# Mutating a nanobody against a DUF3168 protein

The target was a DUF3168 domain-containing protein from Actinomycetes: MTALTPAVATAVDALREHFAGKPVEVTPDGAGGAFVIVNDIEVGPSYTPSTTWLGFQVSAAYPSADVYPHYTGKLTRTDGQPHGPAIQQVDWQNRPAMQLSRRSNGWRAGIDNAALKAEKVITWLVTQ

The starting binder was a 124-residue nanobody: QVQLVESGGGLVQTGDSLRLSCAASGRTSSLKTLGWFRQAPGKERELVAAINYSLQATYYADFAKGRFTISRDNAKNMLYLRMSSLKPEDTAVYYCAASSEDPIPIEAEEYDYWGQGTQVTVSS

The two are predicted to dock like this:
Amino acid sequence: MTALTPAVATAVDALREHFAGKPVEVTPDGAGGAFVIVNDIEVGPSYTPSTTWLGFQVSAAYPSADVYPHYTGKLTRTDGQPHGPAIQQVDWQNRPAMQLSRRSNGWRAGIDNAALKAEKVITWLVTQ
Amino acid sequence: QVQLVESGGGLVQTGDSLRLSCAASGRTSSLKTLGWFRQAPGKERELVAAINYSLQATYYADFAKGRFTISRDNAKNMLYLRMSSLKPEDTAVYYCAASSEDPIPIEAEEYDYWGQGTQVTVSS
Repeated sequence: MTALTPAVATAVDALREHFAGKPVEVTPDGAGGAFVIVNDIEVGPSYTPSTTWLGFQVSAAYPSADVYPHYTGKLTRTDGQPHGPAIQQVDWQNRPAMQLSRRSNGWRAGIDNAALKAEKVITWLVTQ
Repeated sequence: QVQLVESGGGLVQTGDSLRLSCAASGRTSSLKTLGWFRQAPGKERELVAAINYSLQATYYADFAKGRFTISRDNAKNMLYLRMSSLKPEDTAVYYCAASSEDPIPIEAEEYDYWGQGTQVTVSS
């Protein structure tokens, strides 16, 4: 098994700090990156369930590479509307999931990071 | 630079099982997602199932859930679709397809490489 690159290891530490108090699962991807799952993410009353997990891969090319896409548990909108085109139903890591296709506009290594990106994606999902 | 060759189609009866195979060859290292589409007479191609190795992500269309299983053998560059509990409405030409995109694409236009197709006919 290939160990995490130093940059990926640093990103994992920052993710644990940013999401302090929430369980964070980290699994090496075998190529220097990591699969990350942050549990107990609040997505609010616009969804059922209103709490989910957020998953993503931090690749070995991080921090030059964007963190993209993201995954959550399956959610149903409480307003009865279908999800928009950036959300697709998949299985991820053998879990039922939604694929959230939120590529960054102009990813900037050293400024943008995995924790800030995760928060942007959560904020986007909550305000859909 | 990528060739996809399907096999395993044929005529079967309602309730039967069938396994489709797809051999990928050429410059396959750039491929992110492999999938199966089908096209029934008079209809558009529709995604049946797809898999992205590096993300460990898999897609199934609603009609396929519980009946079809996509799998791959990375060492052999093989993609499979095991179909069970087949129905006449599953009658179609089935295509293997590949994309270089990270998120699993749903639309046919987002797949870069295609096989020639294999006919599956399910009789009553």

The site spanned target strands bearing Phe35, Gln57, Tyr71, Gln88 to Trp92 and Gln99, plus loop residues Tyr68, Pro69, Gln93 and Arg103. The nanobody's CDR2 paired backbone to backbone with target Asp91 and Gln93, while CDR3 lay across target Tyr68, Pro69, Gln99 and Gln88. Numbering is sequential along each chain, not by an antibody scheme. Every structure and outcome here was computed, not measured.

1. When Q56F+P103T was introduced into the starting design, predicted binding declined. Binder Phe56 kept the backbone pairing with target Gln93 but lost glutamine's additional hydrogen bond to it and the contact with target Phe35. Binder Thr103 stayed against target Tyr68 and Pro69 and hydrogen-bonded to Gln99. Either mutation could have been responsible.

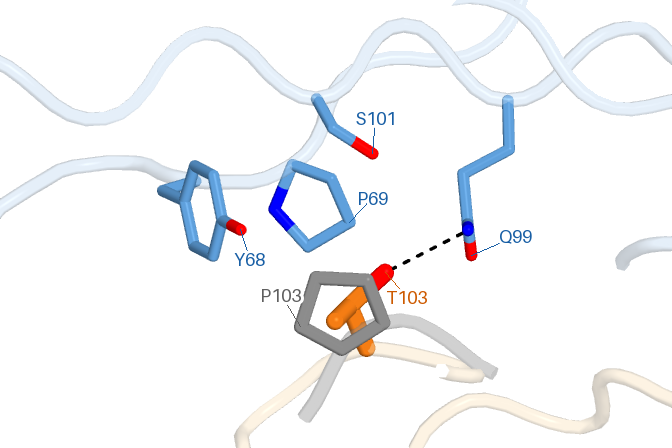
P103T beside target Tyr68, Pro69 and Gln99, with the old side chain gray, the new one orange and target residues blue. Only one of the repeated predictions is pictured each time, with dashes for its possible hydrogen bonds; the text goes by what most predictions agree on, which may be fewer bonds.

2. Versus the starting design, T58N+Y59T was predicted to bind about equally well, and it was not kept. Binder position 58 held target Asp91 through its backbone, which may explain the tolerance for asparagine. Binder Thr59 still touched target Val90 and added a hydrogen bond to the Gln89 backbone, while binder Gln56 lost one to target Gln93.

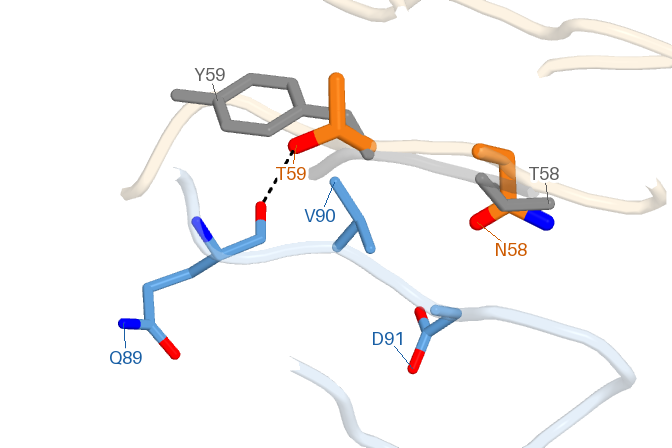
T58N+Y59T beside target Gln89, Val90 and Asp91.

3. P103D+I106H, applied to the starting design, yielded a much tighter predicted binder and became the best design so far. Binder Asp103 preserved proline's contacts and added hydrogen bonds to target Tyr68 and Ser101. Neighboring binder Asp102 gained contact with target Tyr68 and a salt bridge to target Arg103. Binder His106, like isoleucine, rested against target Gln88. Polar side chains plausibly suited these polar partners, though neither mutation was tested alone.

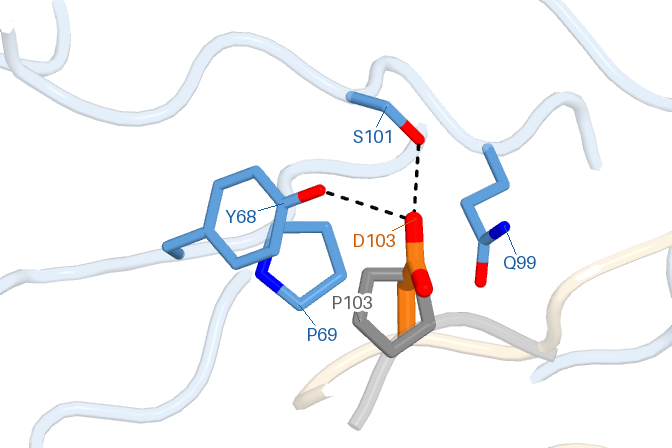
P103D among target Tyr68, Pro69, Gln99 and Ser101.

4. The L55I variant likely bound more loosely than the best design so far, according to the prediction. Binder Ile55 retained the backbone hydrogen bond to target Trp92 but lost leucine's contact with Pro69, and the binder Asp102 salt bridge also disappeared. Isoleucine branches closer to the backbone, suggesting that shape mattered beyond hydrophobicity.

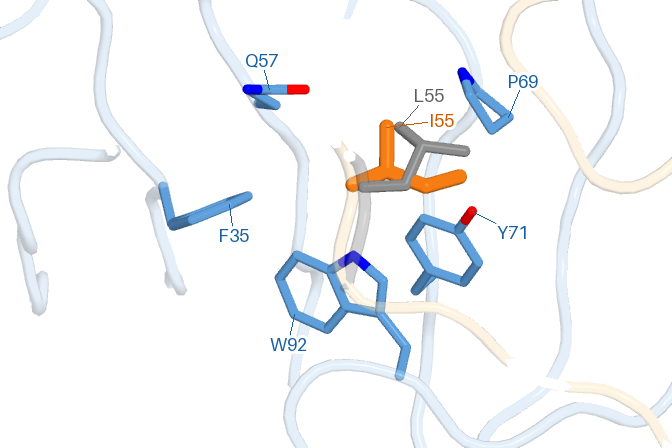
L55I near target Pro69, Tyr71 and Trp92.

5. With L55Y+D103T, the modelled complex seemed far more loosely bound. Binder Leu55 had touched target Pro69, and binder Asp103 had hydrogen-bonded to target Tyr68 and Ser101. The variant could not be placed reliably, so crowding by the larger tyrosine is only a possible explanation.

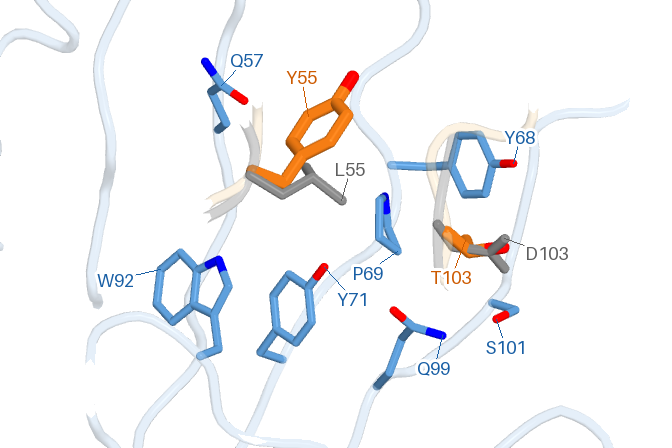
L55Y+D103T with target Tyr68, Pro69, Trp92 and Ser101.

6. The computed verdict on D102N+D103A was detrimental. Neutral binder Asn102 gave up the salt bridge to target Arg103, although it hydrogen-bonded to the Tyr68 backbone. Binder Ala103 lost aspartate's hydrogen bonds and only grazed the target, and binder Ile104 lost its backbone bond to target Gln99. New contacts elsewhere apparently did not compensate.

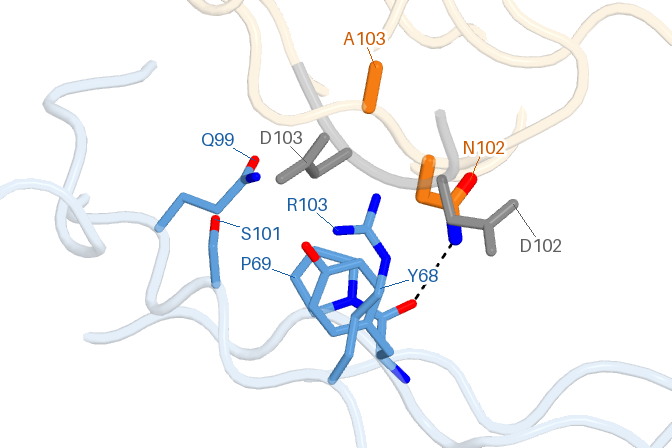
D102N+D103A near target Tyr68, Gln99, Ser101 and Arg103.

7. When A57L was introduced, predicted binding declined sharply. Binder Ala57 had sat in light contact with target Tyr71, Asp91 and Trp92, and leucine left no dependable binding arrangement. The likely reading is that a methyl group fitted beside those aromatic rings where a larger side chain did not.

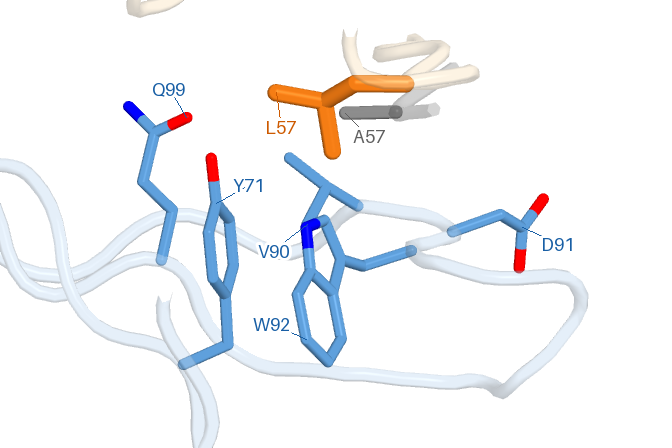
A57L beside target Tyr71, Asp91 and Trp92.

8. Versus the best design so far, Y59T+D102F was predicted to bind much worse. Binder Thr59 again reached target Val90 and the Gln89 backbone. Binder Phe102 stayed against target Tyr68 but could not form aspartate's salt bridge with target Arg103. Since Y59T was tolerated in variant 2, suspicion falls on phenylalanine, without proof.

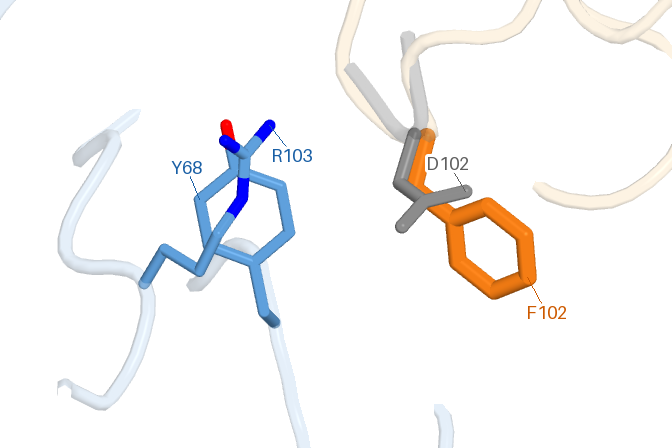
D102F beside target Tyr68 and Arg103.

9. D103A+P105L yielded a tighter predicted binder, and both mutations were carried forward. Binder Ala103 nestled against target Tyr68 and Pro69 without aspartate's hydrogen bonds, and binder Asp102 lost its salt bridge, but binder Ile104 gained contact with target Val90. Neither proline nor leucine at binder position 105 touched the target consistently. Removing proline may have let the loop settle differently, which could explain the contrast with variant 6.

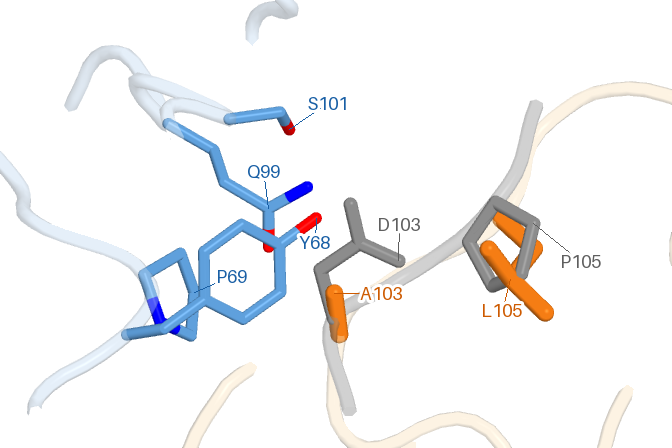
D103A+P105L with target Tyr68, Pro69, Gln99 and Ser101.

10. The I104M variant was expected to bind far more loosely than the new best design. Binder Met104 kept both the contact with target Val90 and the backbone hydrogen bond to Gln99, so the contacts do not explain the drop. Perhaps the stiffer, branched isoleucine held the loop in shape better.

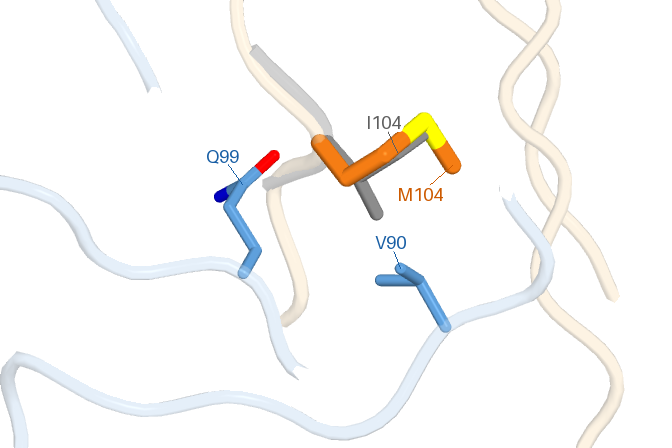
I104M beside target Val90 and Gln99.

11. With I104N+H106N, the computed complex seemed much more loosely bound, and its geometry was uncertain. Binder Ile104 had covered target Val90, and binder His106 had met target Gln88. Polar asparagine is probably a poor partner for valine, but the two mutations cannot be separated here.

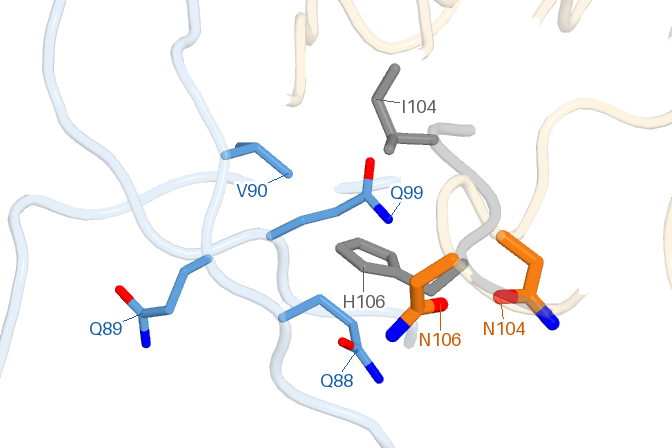
I104N+H106N, laid onto the earlier design's pose, near target Gln88, Val90 and Gln99.

12. The prediction judged Q56L+I104L strongly detrimental. Binder Leu56 still met target Phe35 and Gln93, binder Leu104 still met target Val90, and both kept their backbone hydrogen bonds. These contacts offer no explanation, though the result echoed variant 10, where another hydrophobic residue replaced binder Ile104.

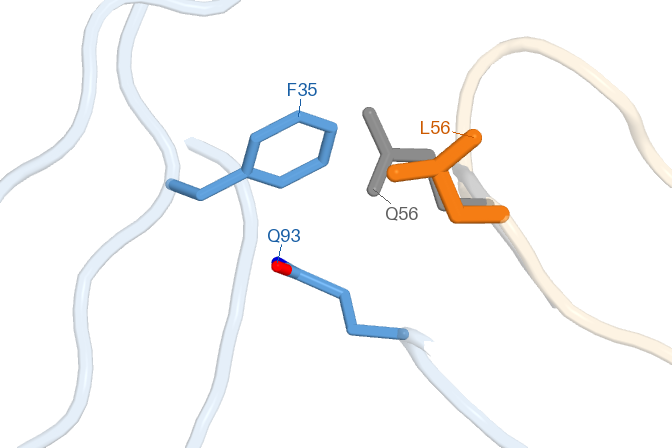
Q56L beside target Phe35 and Gln93.

13. When S54R+A57L was introduced, modelled binding fell steeply, with no trustworthy placement of the nanobody. Binder Ser54 had made a backbone hydrogen bond to target Gln57, while binder Ala57 lay close to target Tyr71 and Trp92. A57L had already been damaging alone, so this says little about arginine.

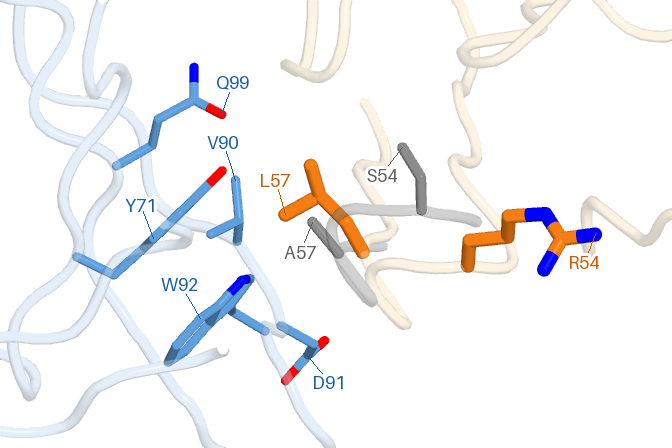
S54R+A57L with target Tyr71, Asp91 and Trp92.

14. Versus the best design so far, L55M+A57V bound far worse in the prediction. Binder Val57 made fuller contact than alanine, meeting target Tyr71, Val90 and Trp92. However, binder Met55 lost leucine's hold on target Gln57, Pro69 and Trp92, and binder Ser54 lost its hydrogen bond. Extra bulk at binder position 57 may have displaced its neighbors, or methionine may simply have fitted poorly.

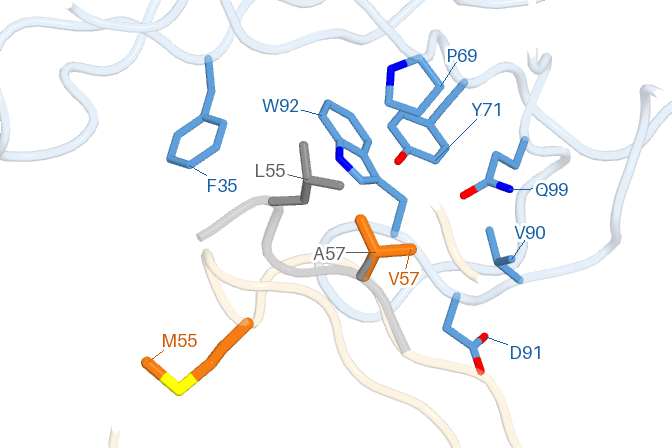
L55M+A57V among target Pro69, Tyr71, Val90 and Trp92.

15. L55I+D102F yielded a far looser predicted binder, with no reliable structure to interpret. Binder Leu55 had leaned on target Gln57 and Pro69, whereas binder Asp102 now only brushed target Tyr68 and Pro69. Both mutations had appeared in earlier setbacks, and both may have contributed.

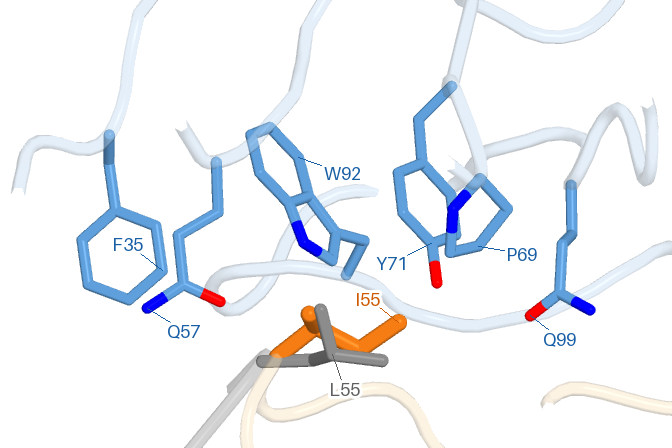
L55I near target Gln57, Pro69 and Trp92.

16. The Y59I+D102T variant was computed as likely looser than the best design so far. Both binder positions had been marginal contacts, and now Ile59 met target Val90 and Thr102 met target Tyr68. Meanwhile, binder Ile104 and His106 lost their contacts with target Val90 and Gln88, respectively. The local gains seem to have cost more useful CDR3 packing.

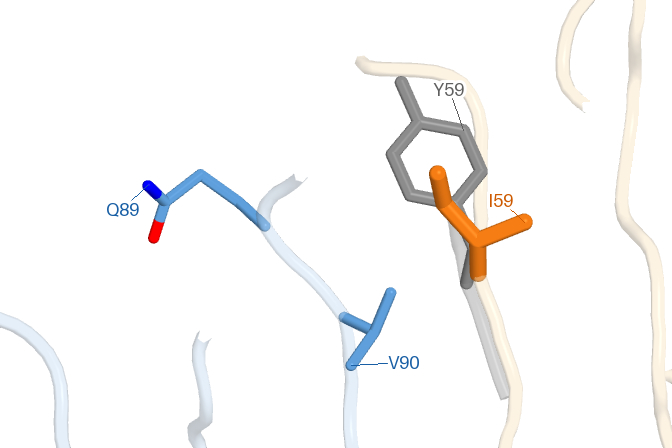
Y59I beside target Gln89 and Val90.

17. With L55W+I104Y, the predicted complex seemed far more loosely bound, and no convincing arrangement emerged. Large aromatics replaced binder Leu55, next to target Pro69, and binder Ile104, next to target Val90. They may have overfilled these spots, although even similarly sized replacements had fared badly.

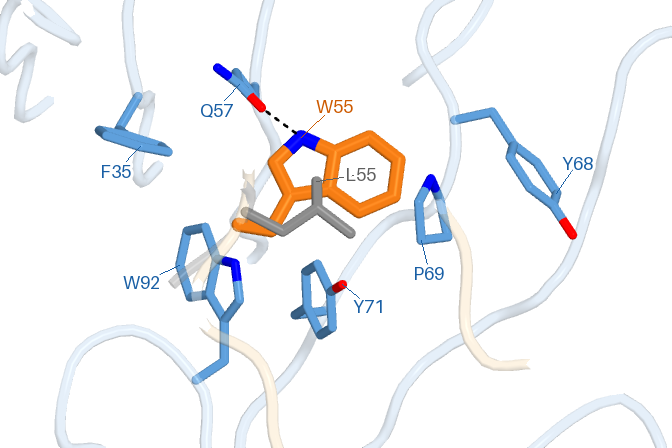
L55W near target Gln57, Pro69, Tyr71 and Trp92.

18. The computed verdict on Y59K was beneficial, and the mutation was kept. Binder Tyr59 had only skimmed target Gln89, whereas Lys59 hydrogen-bonded to its backbone. Binder Ile104 gained a backbone hydrogen bond to target Gln88, and binder Lys65 no longer sat near the like-charged target Lys74. Lysine's long, flexible chain and terminal amine plausibly suited an exposed backbone carbonyl.

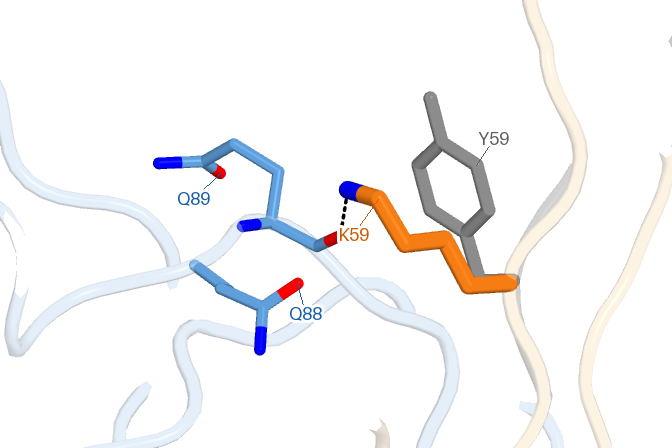
Y59K beside target Gln88 and Gln89.

The best design overall carried Y59K+P103A+P105L+I106H and was predicted to bind far better than the start: QVQLVESGGGLVQTGDSLRLSCAASGRTSSLKTLGWFRQAPGKERELVAAINYSLQATKYADFAKGRFTISRDNAKNMLYLRMSSLKPEDTAVYYCAASSEDAILHEAEEYDYWGQGTQVTVSS

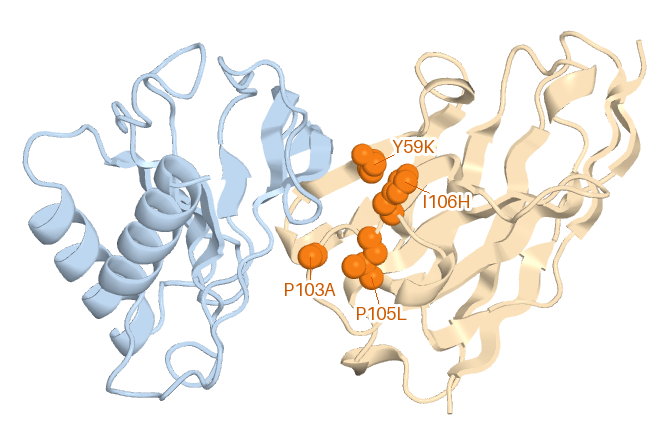
The final complex, with the target pale blue, the binder pale orange and side chains that differ from the start as orange spheres.

For this target, the predictions favor a CDR2 that pairs its backbone with target Asp91 and Gln93 through binder Thr58 and Gln56. Around that pairing, they favor leucine at binder position 55 against target Gln57 and Pro69, a small alanine at binder position 57, and lysine at 59 reaching the target Gln89 backbone.

In CDR3, they favor binder Glu101 opposite target Arg103, binder Ala103 against target Tyr68 and Pro69, binder Ile104 on target Val90, and binder His106 against target Gln88. The binder's Ala103, Leu105 and His106 all arrived in paired mutations, so their individual worth remains uncertain.

The predictions argue against enlarging binder Ala57 or replacing binder Leu55 or Ile104, even conservatively. Changes to binder Gln56 and Asp102 also fared poorly, though always alongside another mutation. Above all, they favor adding contacts only where the existing fit of both loops survives.